Design review of a nanobody against a 2Fe-2S ferredoxin-type protein

The target is a 2Fe-2S ferredoxin-type domain-containing protein from Gammaproteobacteria.

Target sequence: MITLTFVQPDDSRREIQAPLGANLMEVAVANGVDGILADCGGNLVCGTCHVVVPEAFQALLPEQSEMERDMLECVPHPQPNTRLCCQITLQAAHDGLELRVPLAQR

Starting nanobody, numbered sequentially along the chain: EVQLVESGGGLVQPGGSLRLSCAASGYTGSYIMMGWYRQAPGKGREFVAAILLAGITNYADSVKGRFTISRDNSKNTVYLQMNSLRAEDTAVYYCAAVPRGGGPKTYWGQGTQVTVSS

Computed backbone of the complex, before any changes:
């Protein structure tokens, strides 16, 4: 089990525990995290599970595919440290990760 | 505002050792991650090592077995013990810190030069 924190646009925080190997999007949805819509269910045809991660933490996350990079260019406010939750499989290296939920998914 | 001060860089011969330190100040909470990146001339910044609040460590493949990261949480200081240094380790080494409760913010130090040369 690892601990994750989702930070809402109003700075409220939701701390969640998740098993190793879990999909981050599915964890967020299963725990009722507001602002994670997951319209396509993780099929890389939408950006509605995007979050902002700490820049230094990017090296500990899986490499982005070209499809993820392309989809992220279509979200409302893309940043270099924006990721799709559906593309992150949780590992021990992600323990303590704080993720900002963007104000808008579309 | 978090400030990071690196020290311990210098000139060393191949096979030698250096110990880098990075002291964080300006934040009274804990850091979920502290780590080291490096940048050689003409190259992008590359990950070297990280240590999480719980003590989990991660290393780039190129440094595994030679470098050891550790932290002293009472001083908010992270260390990088670099052994068996090679010319390819020559770079400016940057400290990075991610404070708990700071959102997606990463803080970077100014860098310390490590040069491995005869």
């Amino acid at each position: 089990m690892i601990t994750l924190t989702f930070v809402q646009p109003d700075d409220s925080r939701r701390e969640i525990q998740a098993p190793l190997g879990a999909n981050l999007m599915e964890v967020a949805v299963a725990n009722g995290v507001d602002g994670i819509l997951a319209d396509c269910g993780g099929n890389l045809v939408c950006g509605t599970c995007h979050v902002v991660v700490p820049e230094a933490f990017q090296a500990l996350l899986p490499e982005q595919s070209e499809m993820e990079r392309d989809m992220l260019e279509c979200v409302p406010h893309p940043q270099p440290n924006t990721r799709l939750c559906c593309q992150i499989t949780l590992q021990a290296a992600h323990d303590g990760l704080e993720l900002r939920v963007p104000l808008a998914q579309r | 505002e978090v400030q990071l001060v690196e020290s311990g860089g210098g000139l060393v011969q191949p096979g030698g050792s250096l110990r880098l330190s990075c002291a964080a100040s300006g934040y009274t909470g804990s850091y979920i991650m502290m780590g080291w990146y490096r940048q050689a001339p003409g190259k992008g910044r590359e990950f070297v090592a990280a240590i999480l609040l719980a003590g989990i460590t991660n290393y780039a493949d190129s440094v595994k077995g030679r470098f050891t990261i550790s932290r002293d949480n009472s001083k908010n200081t992270v260390y990088l013990q670099m052994n068996s240094l090679r010319a390819e380790d020559t770079a400016v080494y940057y400290c990075a810190a991610v404070p708990r409760g700071g959102g997606p913010k990463t803080y970077w130090g100014q860098g310390t030069q490590v040069t491995v040369s005869s």

All structures and effects on binding described here are computed predictions, not measurements.

The substitution G103->V, in the nanobody's CDR3, comes out behind in the prediction. The glycine only grazes target P54 and E98, and with valine the complex has no dependable placement. So little contact is at stake that it does not explain the result, though a branched side chain may strain the loop.

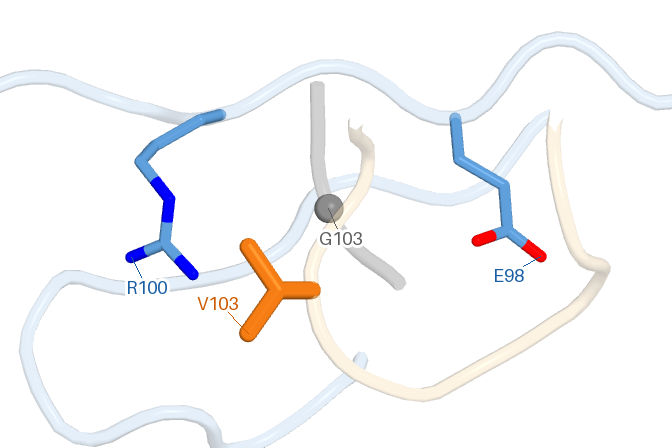
G103->V near target E98 and R100, with the old side chain in gray, the new one in orange and target residues in blue. These views use one predicted model apiece and draw its polar contacts as dashes; the text follows the consensus of the predictions, so the two can differ.

With I32->M, L52->M, I56->T and R100->K together, predicted binding is greatly reduced. In the parent sequence, I32 in CDR1 and L52 in CDR2 rest against target F57, L52 and I56 cover target A93 and A92 respectively, and the nanobody's R100 forms a salt bridge with target E15. The variant cannot be placed reliably, and no single substitution can be blamed.

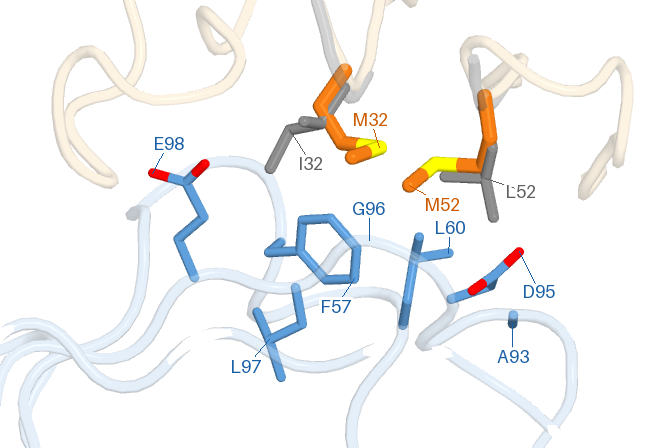
L52->M and I32->M, laid onto the parent's pose, near target F57, A93 and G96.

P104->V in CDR3 improves predicted binding. The proline lies against target V52 and R100, while valine reaches V7, V53, P54, E98, L99 and R100. A compact, branched hydrocarbon appears to fit this largely nonpolar patch on the target's strands more fully than the ring does. This variant becomes the parent sequence.

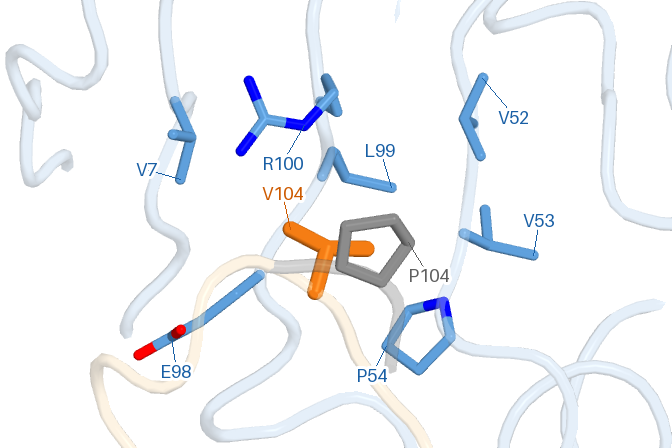
P104->V among target V7, V52, V53, P54, E98, L99 and R100.

Changing that position again, V104->R, puts the variant far behind in the prediction. No credible pose replaces the valine's close fit. Arginine is probably too long and too polar for the patch, and it would bring a positive charge near target R100.

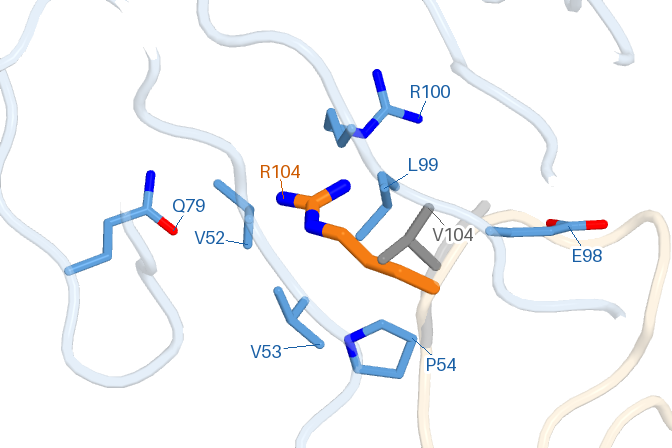
V104->R near target P54, E98, L99 and R100.

Predicted binding falls sharply for I32->Y with T106->V. Nanobody I32 now sits against target F57, G96 and L97, and T106 in CDR3 hydrogen-bonds to the backbone of target E55 and A56. The variant's position is uncertain. Valine keeps threonine's shape but lacks its hydroxyl, and tyrosine may crowd its site, so either could be responsible.

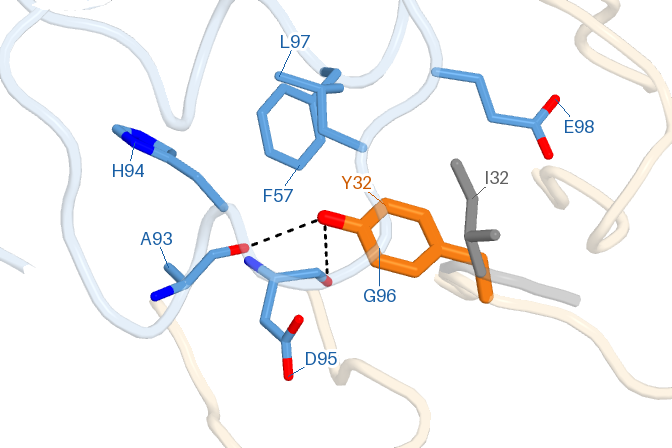
I32->Y near target F57, G96 and L97.

The pair L52->R and T106->L also comes out far behind in the prediction, with no settled pose. Arginine puts a charge where leucine meets the nonpolar target residues F57 and A93, while leucine at 106 has no hydroxyl to offer the target backbone. Both are plausible liabilities.

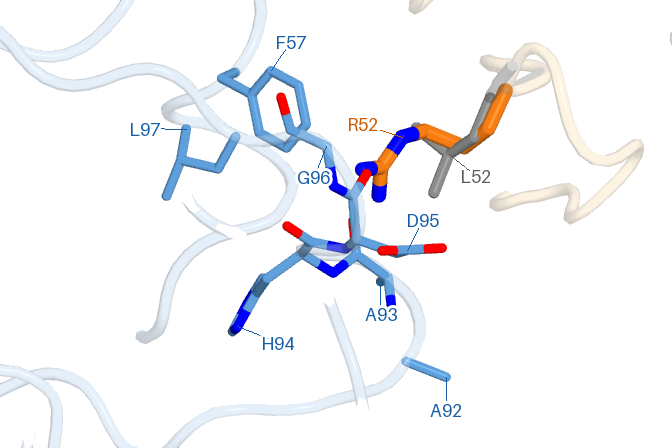
L52->R, laid onto the parent's pose, near target F57, A92 and A93.

A variant combining A96->K, G101->K, G103->K and T106->V in CDR3 shows a large drop in predicted binding. Nanobody A96 and G103 have only glancing contact with target A56 and R100 respectively, whereas G101 makes a backbone hydrogen bond to target E98. The model finds no reliable arrangement. Added bulk, added charge and the missing hydroxyl at 106 cannot be separated as causes.

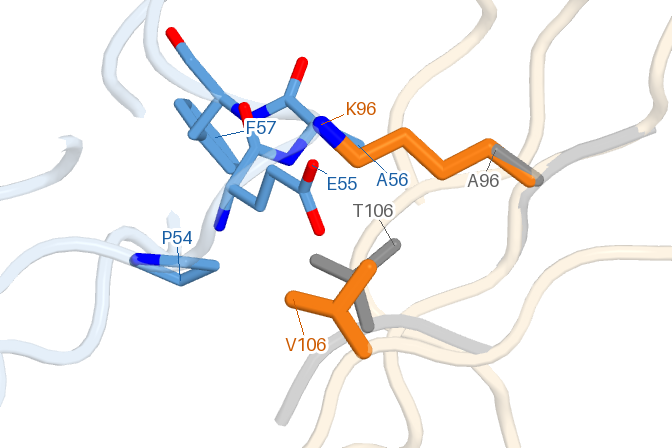
T106->V and A96->K, laid onto the parent's pose, near target P54, E55 and A56.

On its own, T106->Y greatly reduces predicted binding and leaves the complex without a trustworthy pose. Threonine holds its hydroxyl close to the backbone of target E55 and A56, at the start of a helix. Tyrosine carries its hydroxyl at the far end of a large ring, probably beyond reach of the same hydrogen bonds.

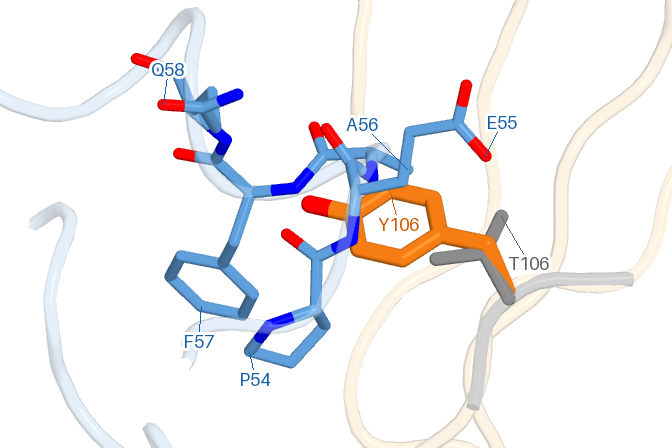
T106->Y, laid onto the parent's pose, beside target E55 and A56.

V104->Y lands far behind the parent sequence in the prediction. Valine's contacts around target V7, P54 and L99 give way to an unresolved placement. Taken with the arginine result, this suggests that the patch has little room for a large side chain, charged or not.

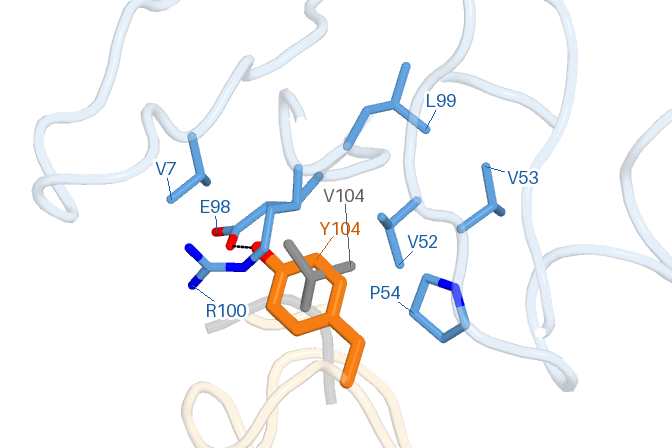
V104->Y near target V7, P54 and L99.

M33->L in CDR1 with N58->K in CDR2 comes out ahead in the prediction. Methionine touches target A56, F57 and L60, and leucine retains A56 and F57. Lysine lies against target L60 as asparagine did, and the salt bridge from nanobody R100 to target E15 disappears. These contacts do not account for the gain, although the less flexible leucine may suit the helix surface. Both substitutions are carried forward.

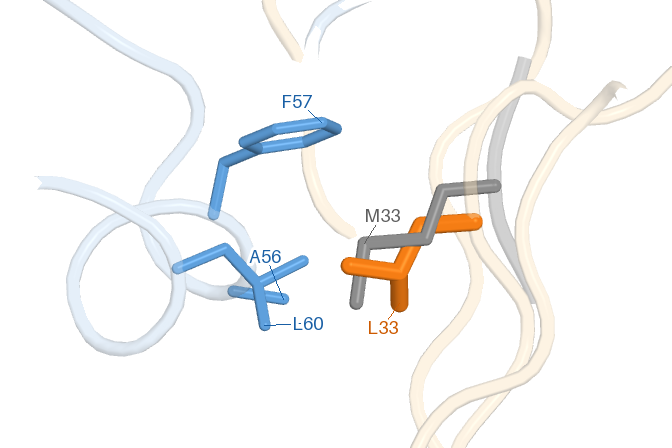
M33->L against target A56, F57 and L60.

For I32->V with L33->N, predicted binding is much reduced and no convincing pose emerges. Both original side chains help cover target F57. Valine shortens one and asparagine makes the other polar, which together probably leaves the aromatic ring poorly buried.

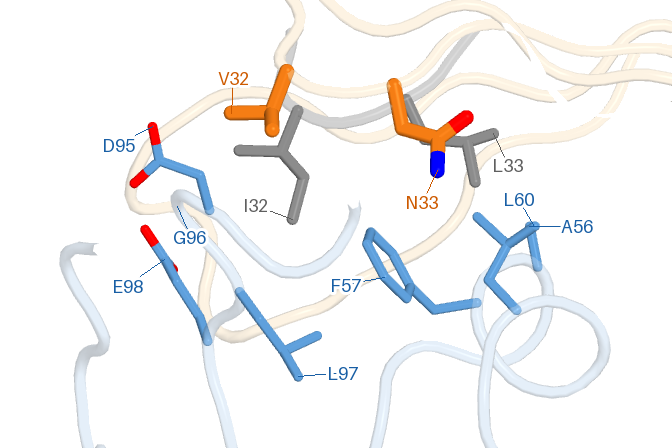
L33->N and I32->V, laid onto the parent's pose, near target A56, F57 and G96.

Together, I32->L, G102->K, G103->D and T106->S improve predicted binding. Leucine keeps target F57 and G96 but gives up L97. Where G102 only skimmed target E98, K102 makes a backbone hydrogen bond to target R13. D103 brushes target R13 and R100, whose positive charges may favor an acid. Serine preserves the hydrogen bonds to the backbone of target E55 and A56.

Elsewhere, framework R45 gains a salt bridge to target E55 as W108 loses its hydrogen bond to that residue. Nanobody K58 bonds to the backbone of target A59 and I56 reaches target A93, while F47 leaves target L60 and V104 leaves target V53. The gain belongs to the set as a whole, which enters the parent sequence.

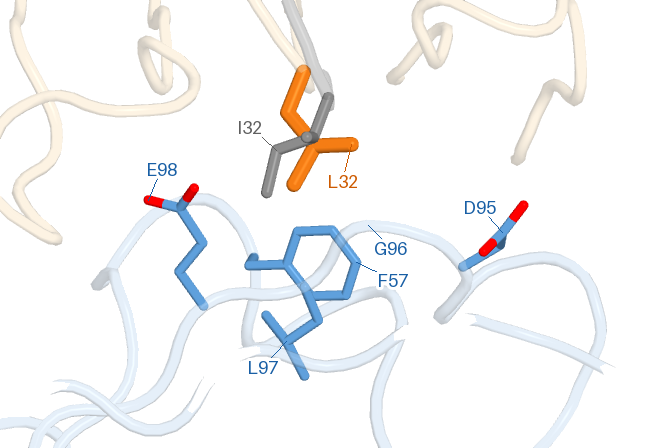
I32->L near target F57, G96 and L97.

I56->T with R100->N comes out far behind in the prediction. Nanobody I56 covers target A92 and A93, while its R100 by now makes only slight contact with target E98. The variant has no well-defined pose. Lost nonpolar cover of the alanines is a reasonable explanation, but a role for the arginine is not excluded.

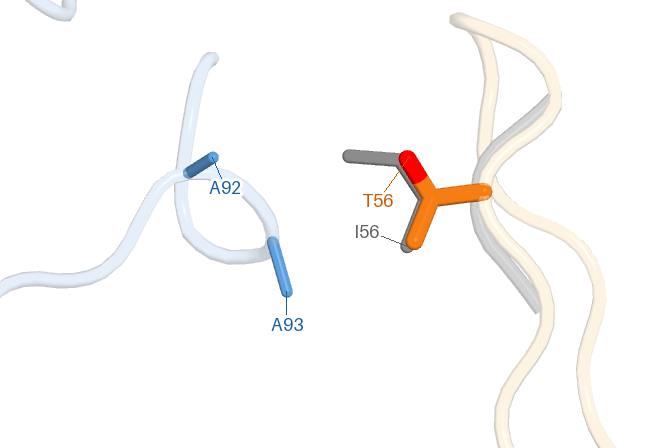
I56->T beside target A92 and A93.

Predicted binding is greatly reduced by G101->T. The glycine's backbone hydrogen bond to target E98 is lost, and threonine makes only marginal contact with target R13 and E98. The neighboring K102 trades its backbone bond to target R13 for one to target R100 and a contact with D11, and K58 stops resting against target A59. Glycine may allow a loop shape that threonine cannot adopt.

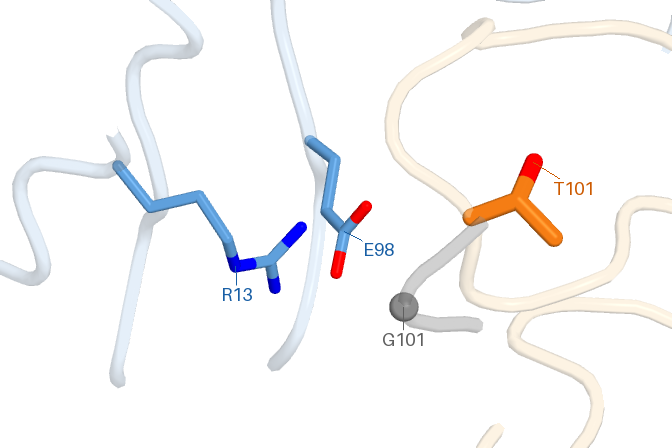
G101->T near target R13 and E98.

The substitution L33->P leaves the variant well behind, with a large loss of predicted binding and no reliable placement. In the current parent sequence, leucine spans target A56, F57 and L60. Proline has less reach and no backbone NH, so it may both uncover the helix and distort CDR1.

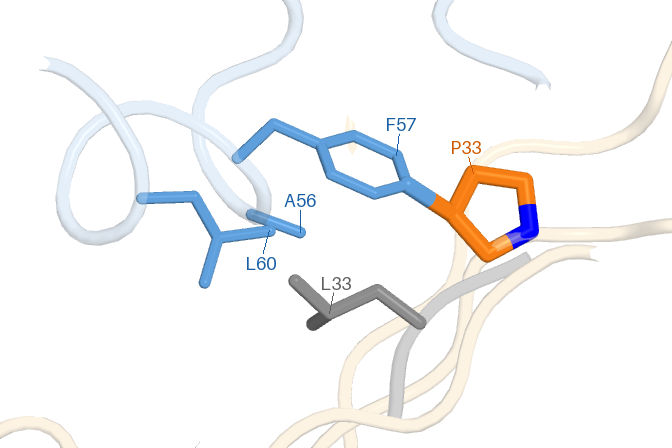
L33->P beside target A56, F57 and L60.

With V104->N and S106->N, predicted binding drops steeply. Of the valine's partners, target V7, P54, E98 and L99, asparagine keeps only P54. N106 still bonds to the backbone of target A56 but no longer to E55, and nanobody W108 loses contact with A56. Both sites lose interactions, so their shares in the outcome are unknown.

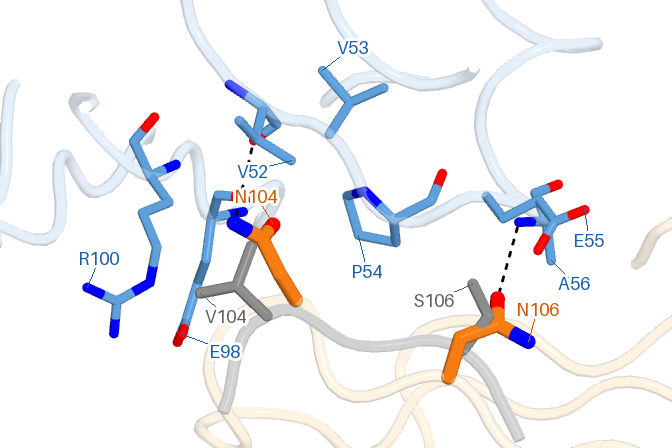
V104->N and S106->N near target P54, E55, A56 and E98.

The best design overall carries I32->L, M33->L, N58->K, G102->K, G103->D, P104->V and T106->S. It comes out far ahead of the start in the prediction, with moderate confidence in its modelled interface.

Final sequence: EVQLVESGGGLVQPGGSLRLSCAASGYTGSYLLMGWYRQAPGKGREFVAAILLAGITKYADSVKGRFTISRDNSKNTVYLQMNSLRAEDTAVYYCAAVPRGKDVKSYWGQGTQVTVSS

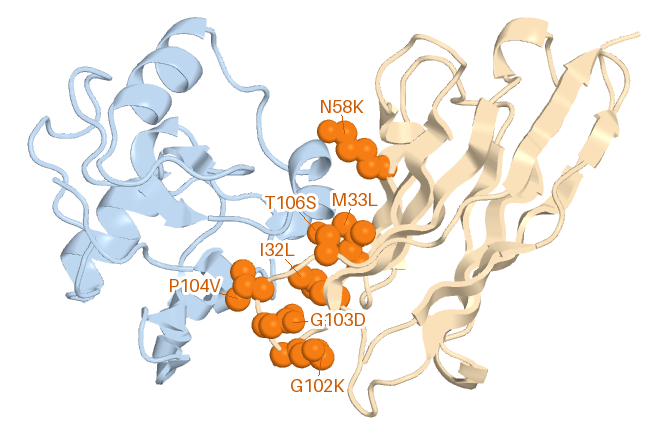
The whole final complex, with the target in pale blue, the nanobody in pale orange and side chains that differ from the start as orange spheres.

For this target, the predictions favor nonpolar cover of the helical surface at A56, F57, L60, A92 and A93, supplied by nanobody L32, L33, L52 and I56. They favor a compact hydrophobic residue at 104 against target V7, P54 and L99, where valine is the only substitution shown to help on its own. At 106 they favor a short side chain with a hydroxyl, serine or threonine, facing the backbone of target E55 and A56, and at 101 a glycine bonding to target E98. Framework Y37, R45, F47 and W108 complete the interface along target E55, A56 and A59, supported by backbone hydrogen bonds involving K58 and K102. The salt bridge to target E15 appears dispensable.

The predictions disfavor large residues at 104 and 106, proline at 33, threonine at 101 and valine at 103, although aspartate is accommodated at 103. Polar or charged replacements at 33, 52, 56 and 104, and removal of the hydroxyl at 106, also look unfavorable, though most of that evidence comes from variants with several substitutions.